Q: The target is an HPt domain-containing protein from a Chloroflexota bacterium.

Its sequence is: MYVFNISIRVLDNYILRVGILQSMDDFDVEEWAEMQTKYVTHIISEIPKIKAALNSKDYEGLRIFGHNIKGSGGMYGFDDVTDVGFKMESLAKAEDFNSLEAVVGELETIINAKNCK

The starting nanobody, numbered sequentially along the chain, is: QVQLQESGGGLVQAGGSLRLSCAASGYTSSIIAMGWYRQAPGKEREFVAAIANGVSANYADSVKGRFTISRDNAKNTVYLQMNSLKPEDTAVYYCAAAGNNQPYYLYWGQGTQVTVSS

The predicted pose of the binder on its target:
Amino acid sequence: MYVFNISIRVLDNYILRVGILQSMDDFDVEEWAEMQTKYVTHIISEIPKIKAALNSKDYEGLRIFGHNIKGSGGMYGFDDVTDVGFKMESLAKAEDFNSLEAVVGELETIINAKNCK
Amino acid sequence: QVQLQESGGGLVQAGGSLRLSCAASGYTSSIIAMGWYRQAPGKEREFVAAIANGVSANYADSVKGRFTISRDNAKNTVYLQMNSLKPEDTAVYYCAAAGNNQPYYLYWGQGTQVTVSS
């Protein structure tokens, strides 16, 4: 269970700040948080494939993945994911293996930090 | 499934204001967030602003304090109010939407040109 139930929202200052009196909007806040979690979880599930693409020098696969997270990170409020996407796409176009290895490590670090249980 | 149509682009002088609109149609019940991206000539497409259903907005640092995103859920429409425009804001502005069934991939509009003259 990732999101606390509604009975603890008095203790959750964020929900109180966005207007607890907007009761119909409580489902939107909870749905949004679940979608952010799905986004993070999806990227985590892709990490083994990204590492495999790196090791096989599949630069086009890395470019496409970088393009996708560059395009989507900001929509979910994760500017650091967007920044990594920029780096990954550019370095894949340049076929820069060593820099790509570092950027894949950076992605893994930031995305694991977002995956709080 | 989801179609996005931008409007409101045009030519404006530096320091001026412009308001963009994006109307969503099709399977709009799947949309959980809408936003704006832009692409200047010779540059990569970059994030501008996004807003989730009834939740906080997110802005790129370059536009904070000048741009405001808002949403009319009844009309499935998002707006971008652009104030204090600068020549570097010149770009094609694209509407984007995130769906609940594929959070990894975004839906895109065709874009609307914004040109800010000195």

A: All structures and binding outcomes here are predictions, with no experimental measurements behind them.

Q: Would A50L+V55N+P103L be a step backward for this binder?

A: Yes, predicted binding worsens, so the starting design stays. In that design, binder A50 rests on target M75, V55 grazes target D28, and P103 in CDR3 meets target Y76 through packing and a backbone hydrogen bond. The candidate has no reliable bound structure, and no single mutation can be blamed.

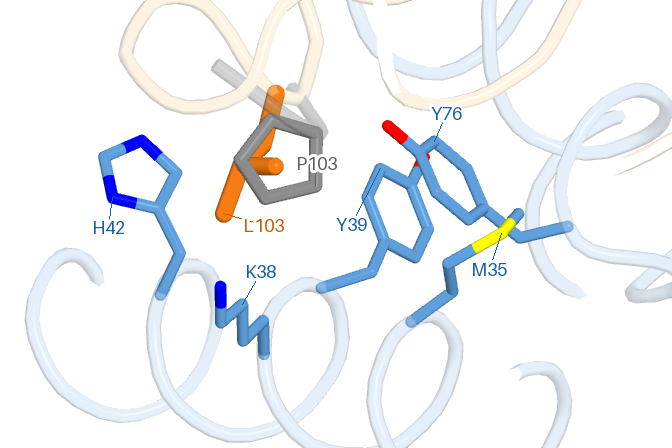
P103L is shown with the old side chain gray, the new one orange, and target residues including Y39, H42 and Y76 blue. Only one of the repeated predictions is pictured each time, with dashes for its possible hydrogen bonds; only those that persist from model to model count as bonds in the text.

Q: What does N53K+A96Y+A98L do to the binder's affinity for the target?

A: It lowers predicted affinity and is dropped. The two CDR3 alanines lie by a hydrophobic patch, A96 just reaching target M75 and A98 touching target Y76. Larger side chains may crowd it, but the candidate's placement is too uncertain to tell.

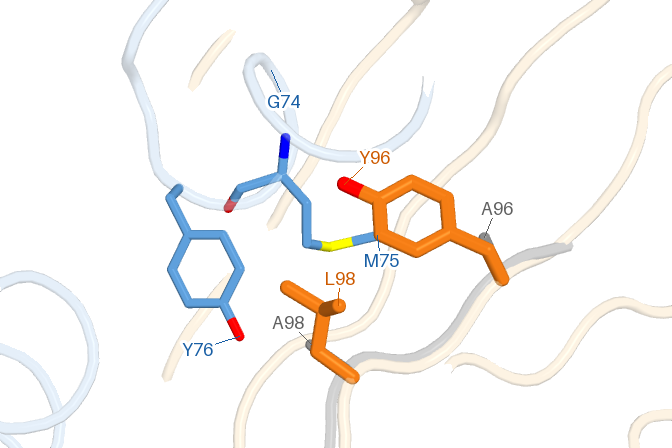
A98L and A96Y are laid onto the earlier design's pose beside target G74, M75 and Y76.

Q: Is the Y104F variant predicted to bind the target more strongly?

A: No, it appears comparable, and the starting design stays. Without its hydroxyl, this CDR3 ring still sits against target Y39, H42 and F65, exchanging N68 for I43 and I69. That suggests the ring does most of the work.

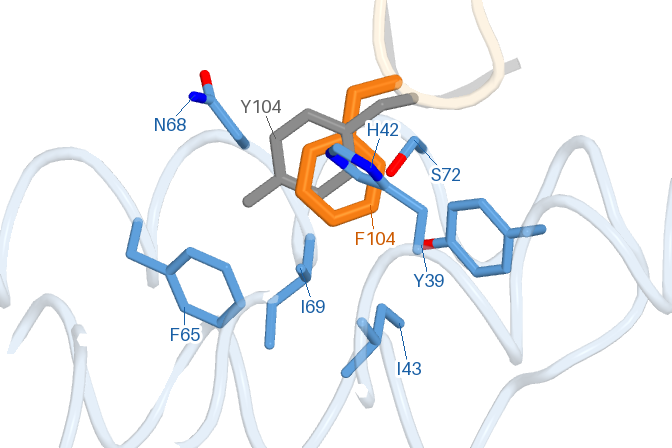
Y104F is shown among target Y39, H42, I43, F65, N68 and I69.

Q: Tighter or looser binding after I32L+A52G+G54R?

A: Tighter, by prediction, making this the best design so far. In CDR1, L32 keeps target M35 and Y76 and adds K38. In CDR2, G52 gives up alanine's contact with target W32, while R54 makes a salt bridge to target D28 and a backbone hydrogen bond to E31, where glycine had no steady partner. Binder N53 and S56 gain hydrogen bonds too. A positive charge plausibly suits this acidic patch, though the three mutations cannot be credited separately.

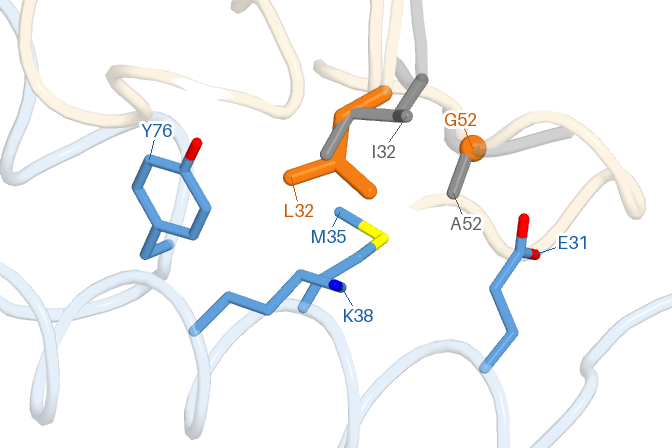
I32L and A52G appear near target E31, M35, K38 and Y76, with the old binder laid onto the new pose.

Q: Would N53R+N100E+Y105P hurt the binder's grip on the target?

A: No, it is expected to improve it, and all three carry forward. Binder E100 turns simple packing against target K38 into a salt bridge. P105 settles onto target G71, S72 and M75, whereas tyrosine only brushed N68. R53 keeps the backbone bond to target E31, although it lies near the similarly charged K38. Charge pairing and a compact ring against the helix may outweigh that repulsion.

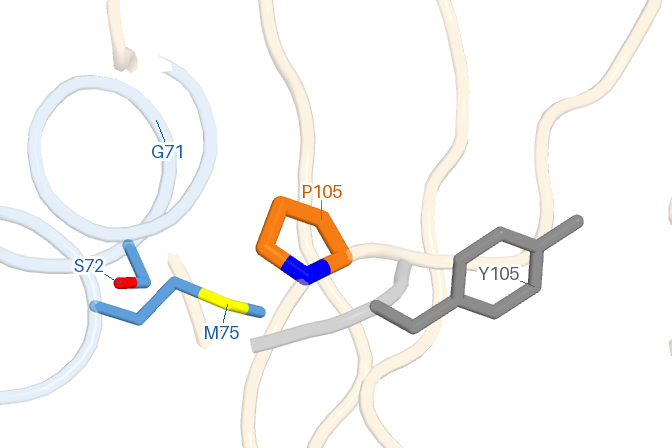
Y105P appears beside target G71, S72 and M75, with the old binder laid onto the new pose.

Q: Would G35Y be a step backward?

A: Yes, predicted binding worsens sharply, so glycine stays. Binder G35 in CDR1 only just reaches target M75, and with tyrosine there is no dependable complex. There is probably no room for a large ring.

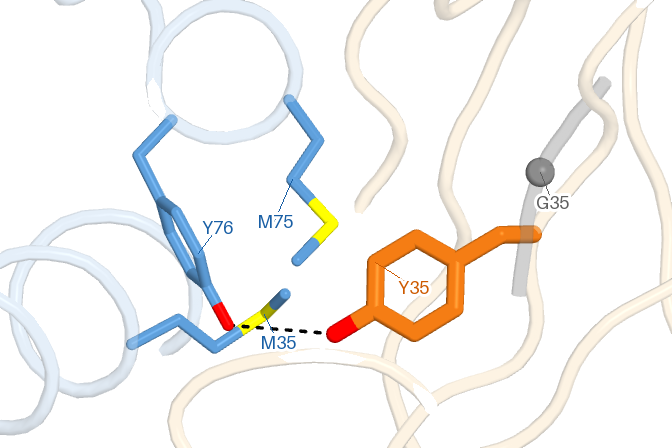
Binder G35Y is shown near target M35, M75 and Y76.

Q: What does S56A do to affinity?

A: It raises predicted affinity and joins the best design so far. This CDR2 residue loses its hydroxyl's hydrogen bonds to target D28 and E31, but keeps its backbone bond to E31 and its packing on E31 and W32. Binder N101 also gains a backbone bond to target H42. Perhaps the hydroxyl's bonds do not repay the cost of removing it from water.

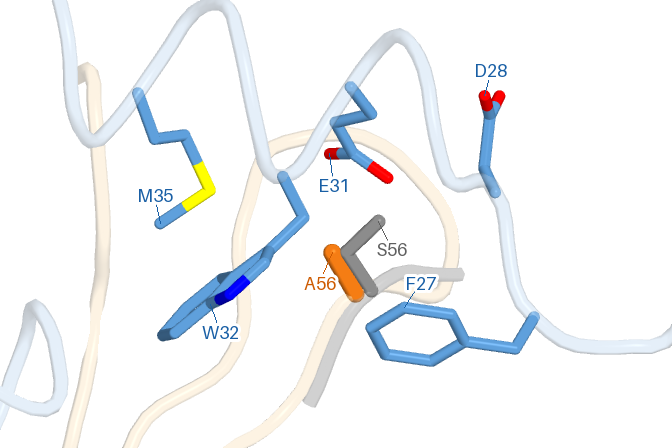
S56A is shown beside target D28, E31 and W32.

Q: Is Y104L predicted to bind more strongly?

A: No, it appears to bind more weakly and is set aside. Leucine still touches target Y39 and H42 and adds I43, but loses N68 and the hydrogen bond to H42. A branched side chain may fit these aromatic neighbours less well than a flat ring.

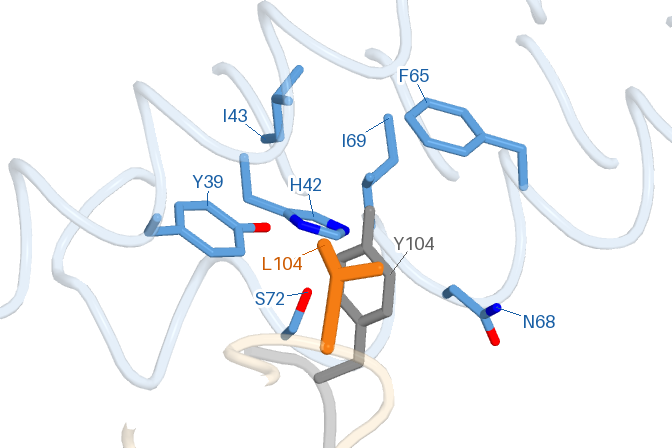
Y104L is shown among target Y39, H42, I43 and N68.

Q: Tighter or looser after Y104D?

A: Far looser in the prediction, so tyrosine stays. Aspartate touches target Y39, N68 and S72, hydrogen-bonds to S72 and makes a backbone bond to H42, but no longer packs against that histidine. The new bonds probably cannot pay for losing the ring and placing a charge in a partly hydrophobic pocket.

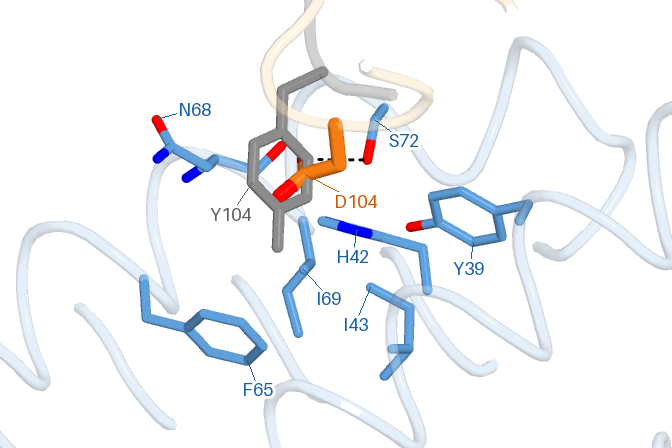
Y104D is shown among target Y39, H42, N68 and S72.

Q: Would A57T+A98G+N101D hurt the binder's grip?

A: Yes, it is predicted to weaken binding greatly and is dropped. Binder residue 57 loses a faint touch on target F27, and both residue 98 and P105 let go of target M75, though binder A33 and Y37 pick it up. D101 keeps the backbone bond to target H42. Poorer CDR3 packing or the added charge may matter, but the contacts do not clearly explain so large a loss.

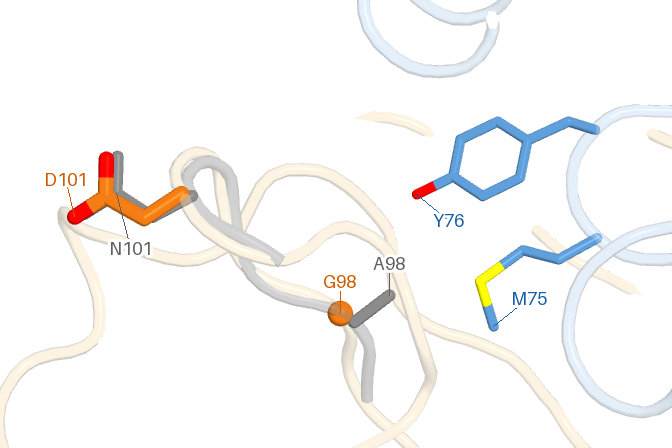
N101D and A98G are shown with target M75 and Y76.

Q: Would Y104F be a step backward on the best design so far?

A: No, the prediction is more like standing still, and tyrosine is retained. Phenylalanine loses the hydrogen bond to target H42, yet stays against Y39, H42 and N68 and adds I69 and S72. Again the hydroxyl looks dispensable.

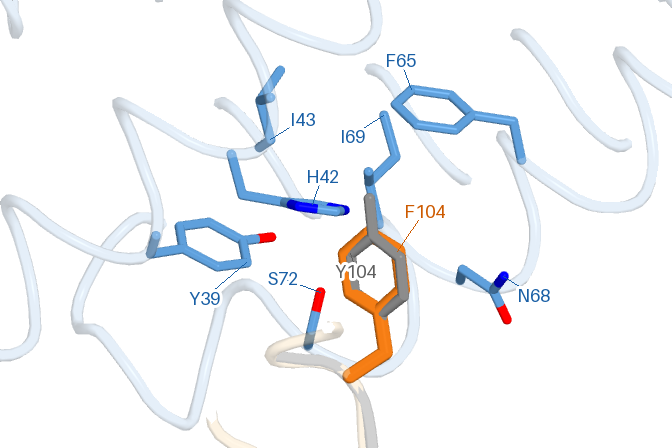
Y104F is shown among target Y39, H42, N68, I69 and S72.

Q: What does G52R+N58S+P103T do to affinity?

A: It lowers predicted affinity steeply and is not kept. Beforehand, binder G52 skims target E31 and M35, N58 touches target W32 and bonds to the G74 backbone, and P103 nestles among target Y39, H42 and Y76. The candidate cannot be placed reliably, so crowding at 52, shorter reach at 58 and lost rigidity at 103 are only possibilities.

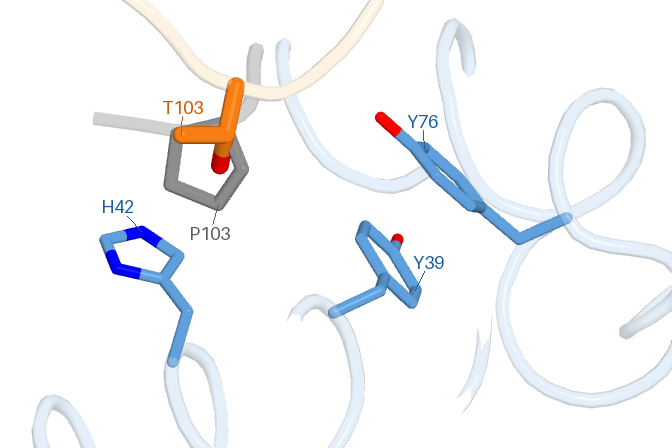
P103T is shown beside target Y39, H42 and Y76.

Q: Is G35E+R54F+N101I predicted to bind more strongly?

A: No, it appears to bind much more weakly and is discarded. No trustworthy complex emerges to show whether binder residue 101 keeps its backbone bond to target H42. Phenylalanine cannot replace the salt bridge from R54 to target D28, however, and binder E35 would bring bulk and charge near target M75.

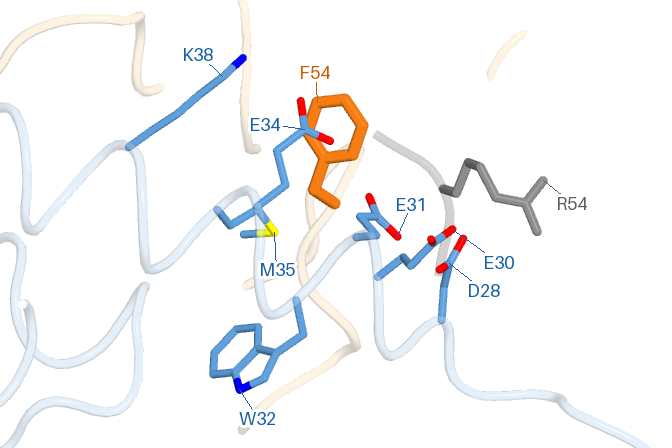
R54F is laid onto the earlier design's pose near target D28, E31 and W32.

Q: Tighter or looser after G52L+R54K+V55A?

A: Much looser, as modelled, so none is kept. Binder L52 gains packing on target E31, W32 and M35. But K54, though still positive, loses the salt bridge to target D28, and A55 loses valine's packing on target F27 and D28 and its backbone bond to E31. The bridge from binder E100 to target K38 also goes, suggesting a disturbance beyond CDR2.

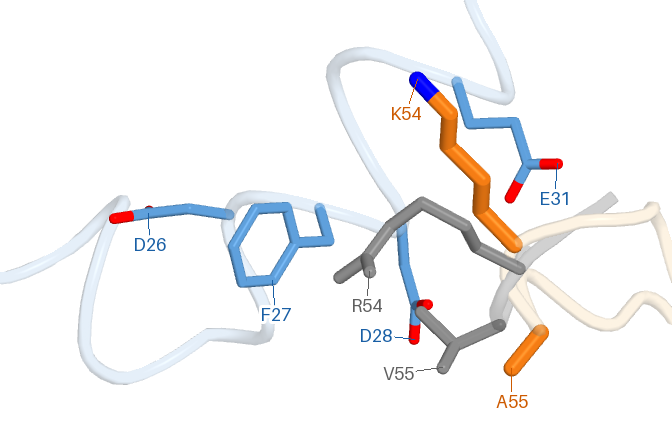
V55A and R54K are shown beside target D26, F27, D28 and E31.

Q: Would G35R+N58S+P105V hurt the binder's grip?

A: Yes, it is expected to weaken binding severely, and the best design so far stays. The bound arrangement is too uncertain to read. Arginine may crowd target M75, serine may fall short of asparagine's bond to the target G74 backbone, and valine may not match proline's fit against target G71, S72 and M75.

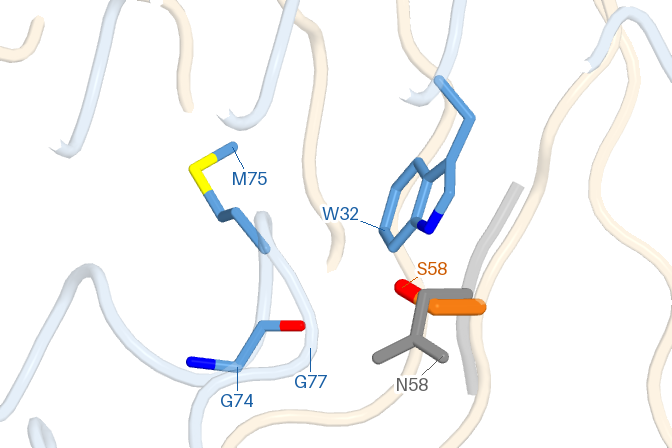
N58S is laid onto the earlier design's pose beside target W32, G74, M75 and G77.

Q: Would G52Y be a step backward?

A: Yes, predicted binding worsens greatly, and glycine stays. Tyrosine presses on target E31 and M35, which glycine hardly reaches, while binder L32 shifts from target K38 and Y76 to M35. Bulk here seems to gain local contact at the expense of the wider fit.

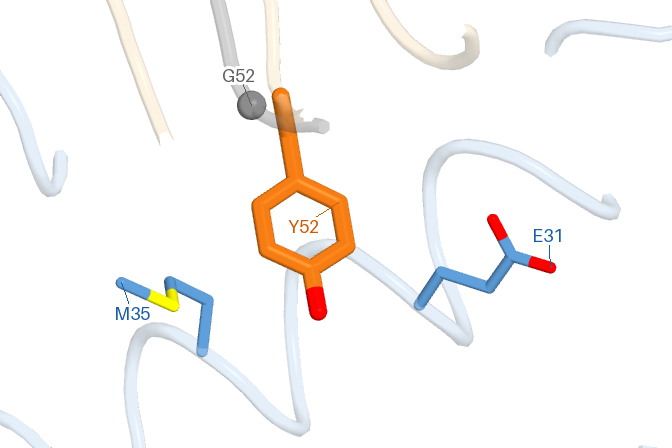
G52Y is shown beside target E31 and M35.

Q: What does V55G+G99L+Y104W do to affinity?

A: It lowers predicted affinity and is not kept. Binder W104 loses the hydrogen bond to target H42 but keeps tyrosine's packing and reaches target I43, E46, F65 and I69 as well. Binder G55 gives up valine's hold on target F27, D28 and E31, and L99, like the glycine it replaces, finds no lasting partner. The loss in CDR2 may outweigh the broader ring, but tryptophan's own effect is not isolated.

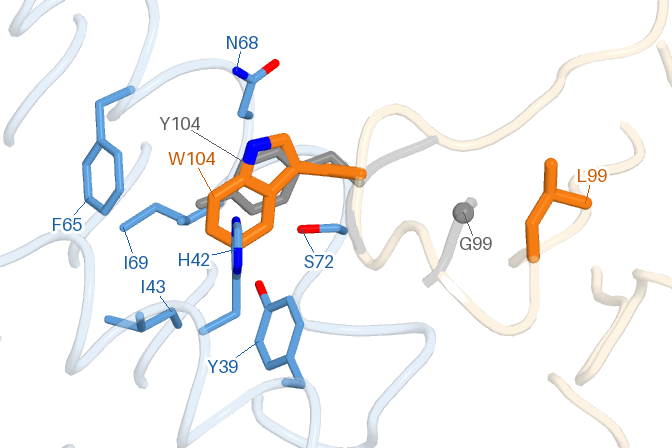
Y104W and G99L are shown with target Y39, H42, I43, F65, N68 and I69.

Q: Is A33P+R54P+E100S predicted to bind more strongly?

A: No, it appears to bind far more weakly and is dropped. Binder P33 packs against target W32, M75 and Y76, whereas alanine makes only faint contacts. But P54 trades the salt bridge to target D28 and the backbone bond to E31 for packing on V29, and S100 loses the bridge to target K38. The new packing, even with a new bridge from binder E44 to target K93, probably cannot make up for those losses.

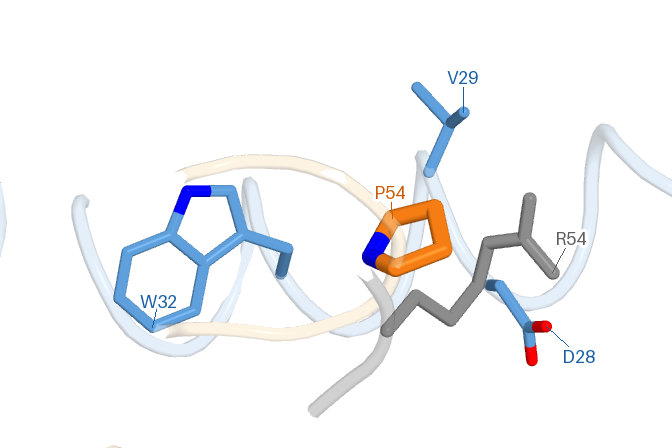
R54P appears beside target D28, V29 and W32, with the old binder laid onto the new pose.

Q: Which design is best overall?

A: The one carrying I32L+A52G+N53R+G54R+S56A+N100E+Y105P. It is predicted to bind far better than the start, and its interface is modelled with confidence.

Its sequence is: QVQLQESGGGLVQAGGSLRLSCAASGYTSSILAMGWYRQAPGKEREFVAAIGRRVAANYADSVKGRFTISRDNAKNTVYLQMNSLKPEDTAVYYCAAAGENQPYPLYWGQGTQVTVSS

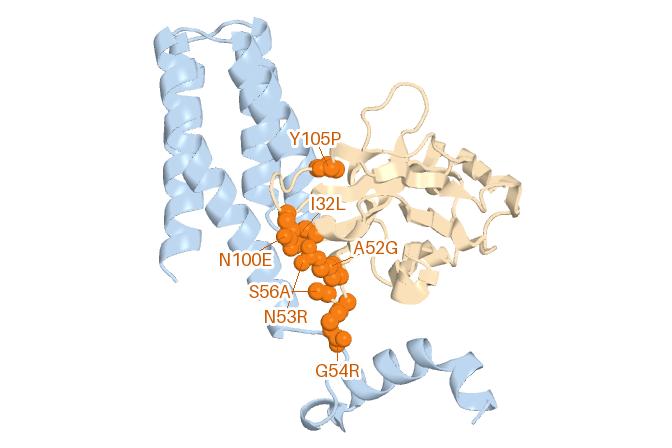
The whole final complex is shown with the target pale blue, the binder pale orange, and side chains that differ from the start as orange spheres.

Q: What does this target want from a binder?

A: The predictions favor an aromatic ring at binder 104 against target Y39, H42 and N68. Tyrosine and phenylalanine serve about equally, leucine less well and aspartate far less well. On either side, binder P103 meets target Y76 and P105 lies against target G71, S72 and M75. Binder F47, A50 and A98 also cover that methionine, L32 spans target K38 and Y76, and framework Y37 and E44 add polar links to target G71 and K70.

They also favor designs with complementary charges, binder R54 facing target D28 and E100 facing target K38, though neither mutation is tested alone. CDR2 holds target E31 through backbone hydrogen bonds, with valine at 55 against target F27 and alanine preferred over serine at 56.

The clearest thing to avoid is bulk at binder 35 and 52, where every candidate replacing glycine is predicted to bind far worse, including tyrosine alone at either site. Those glycines hardly touch the target, but they probably leave room for the rest of the interface to fit.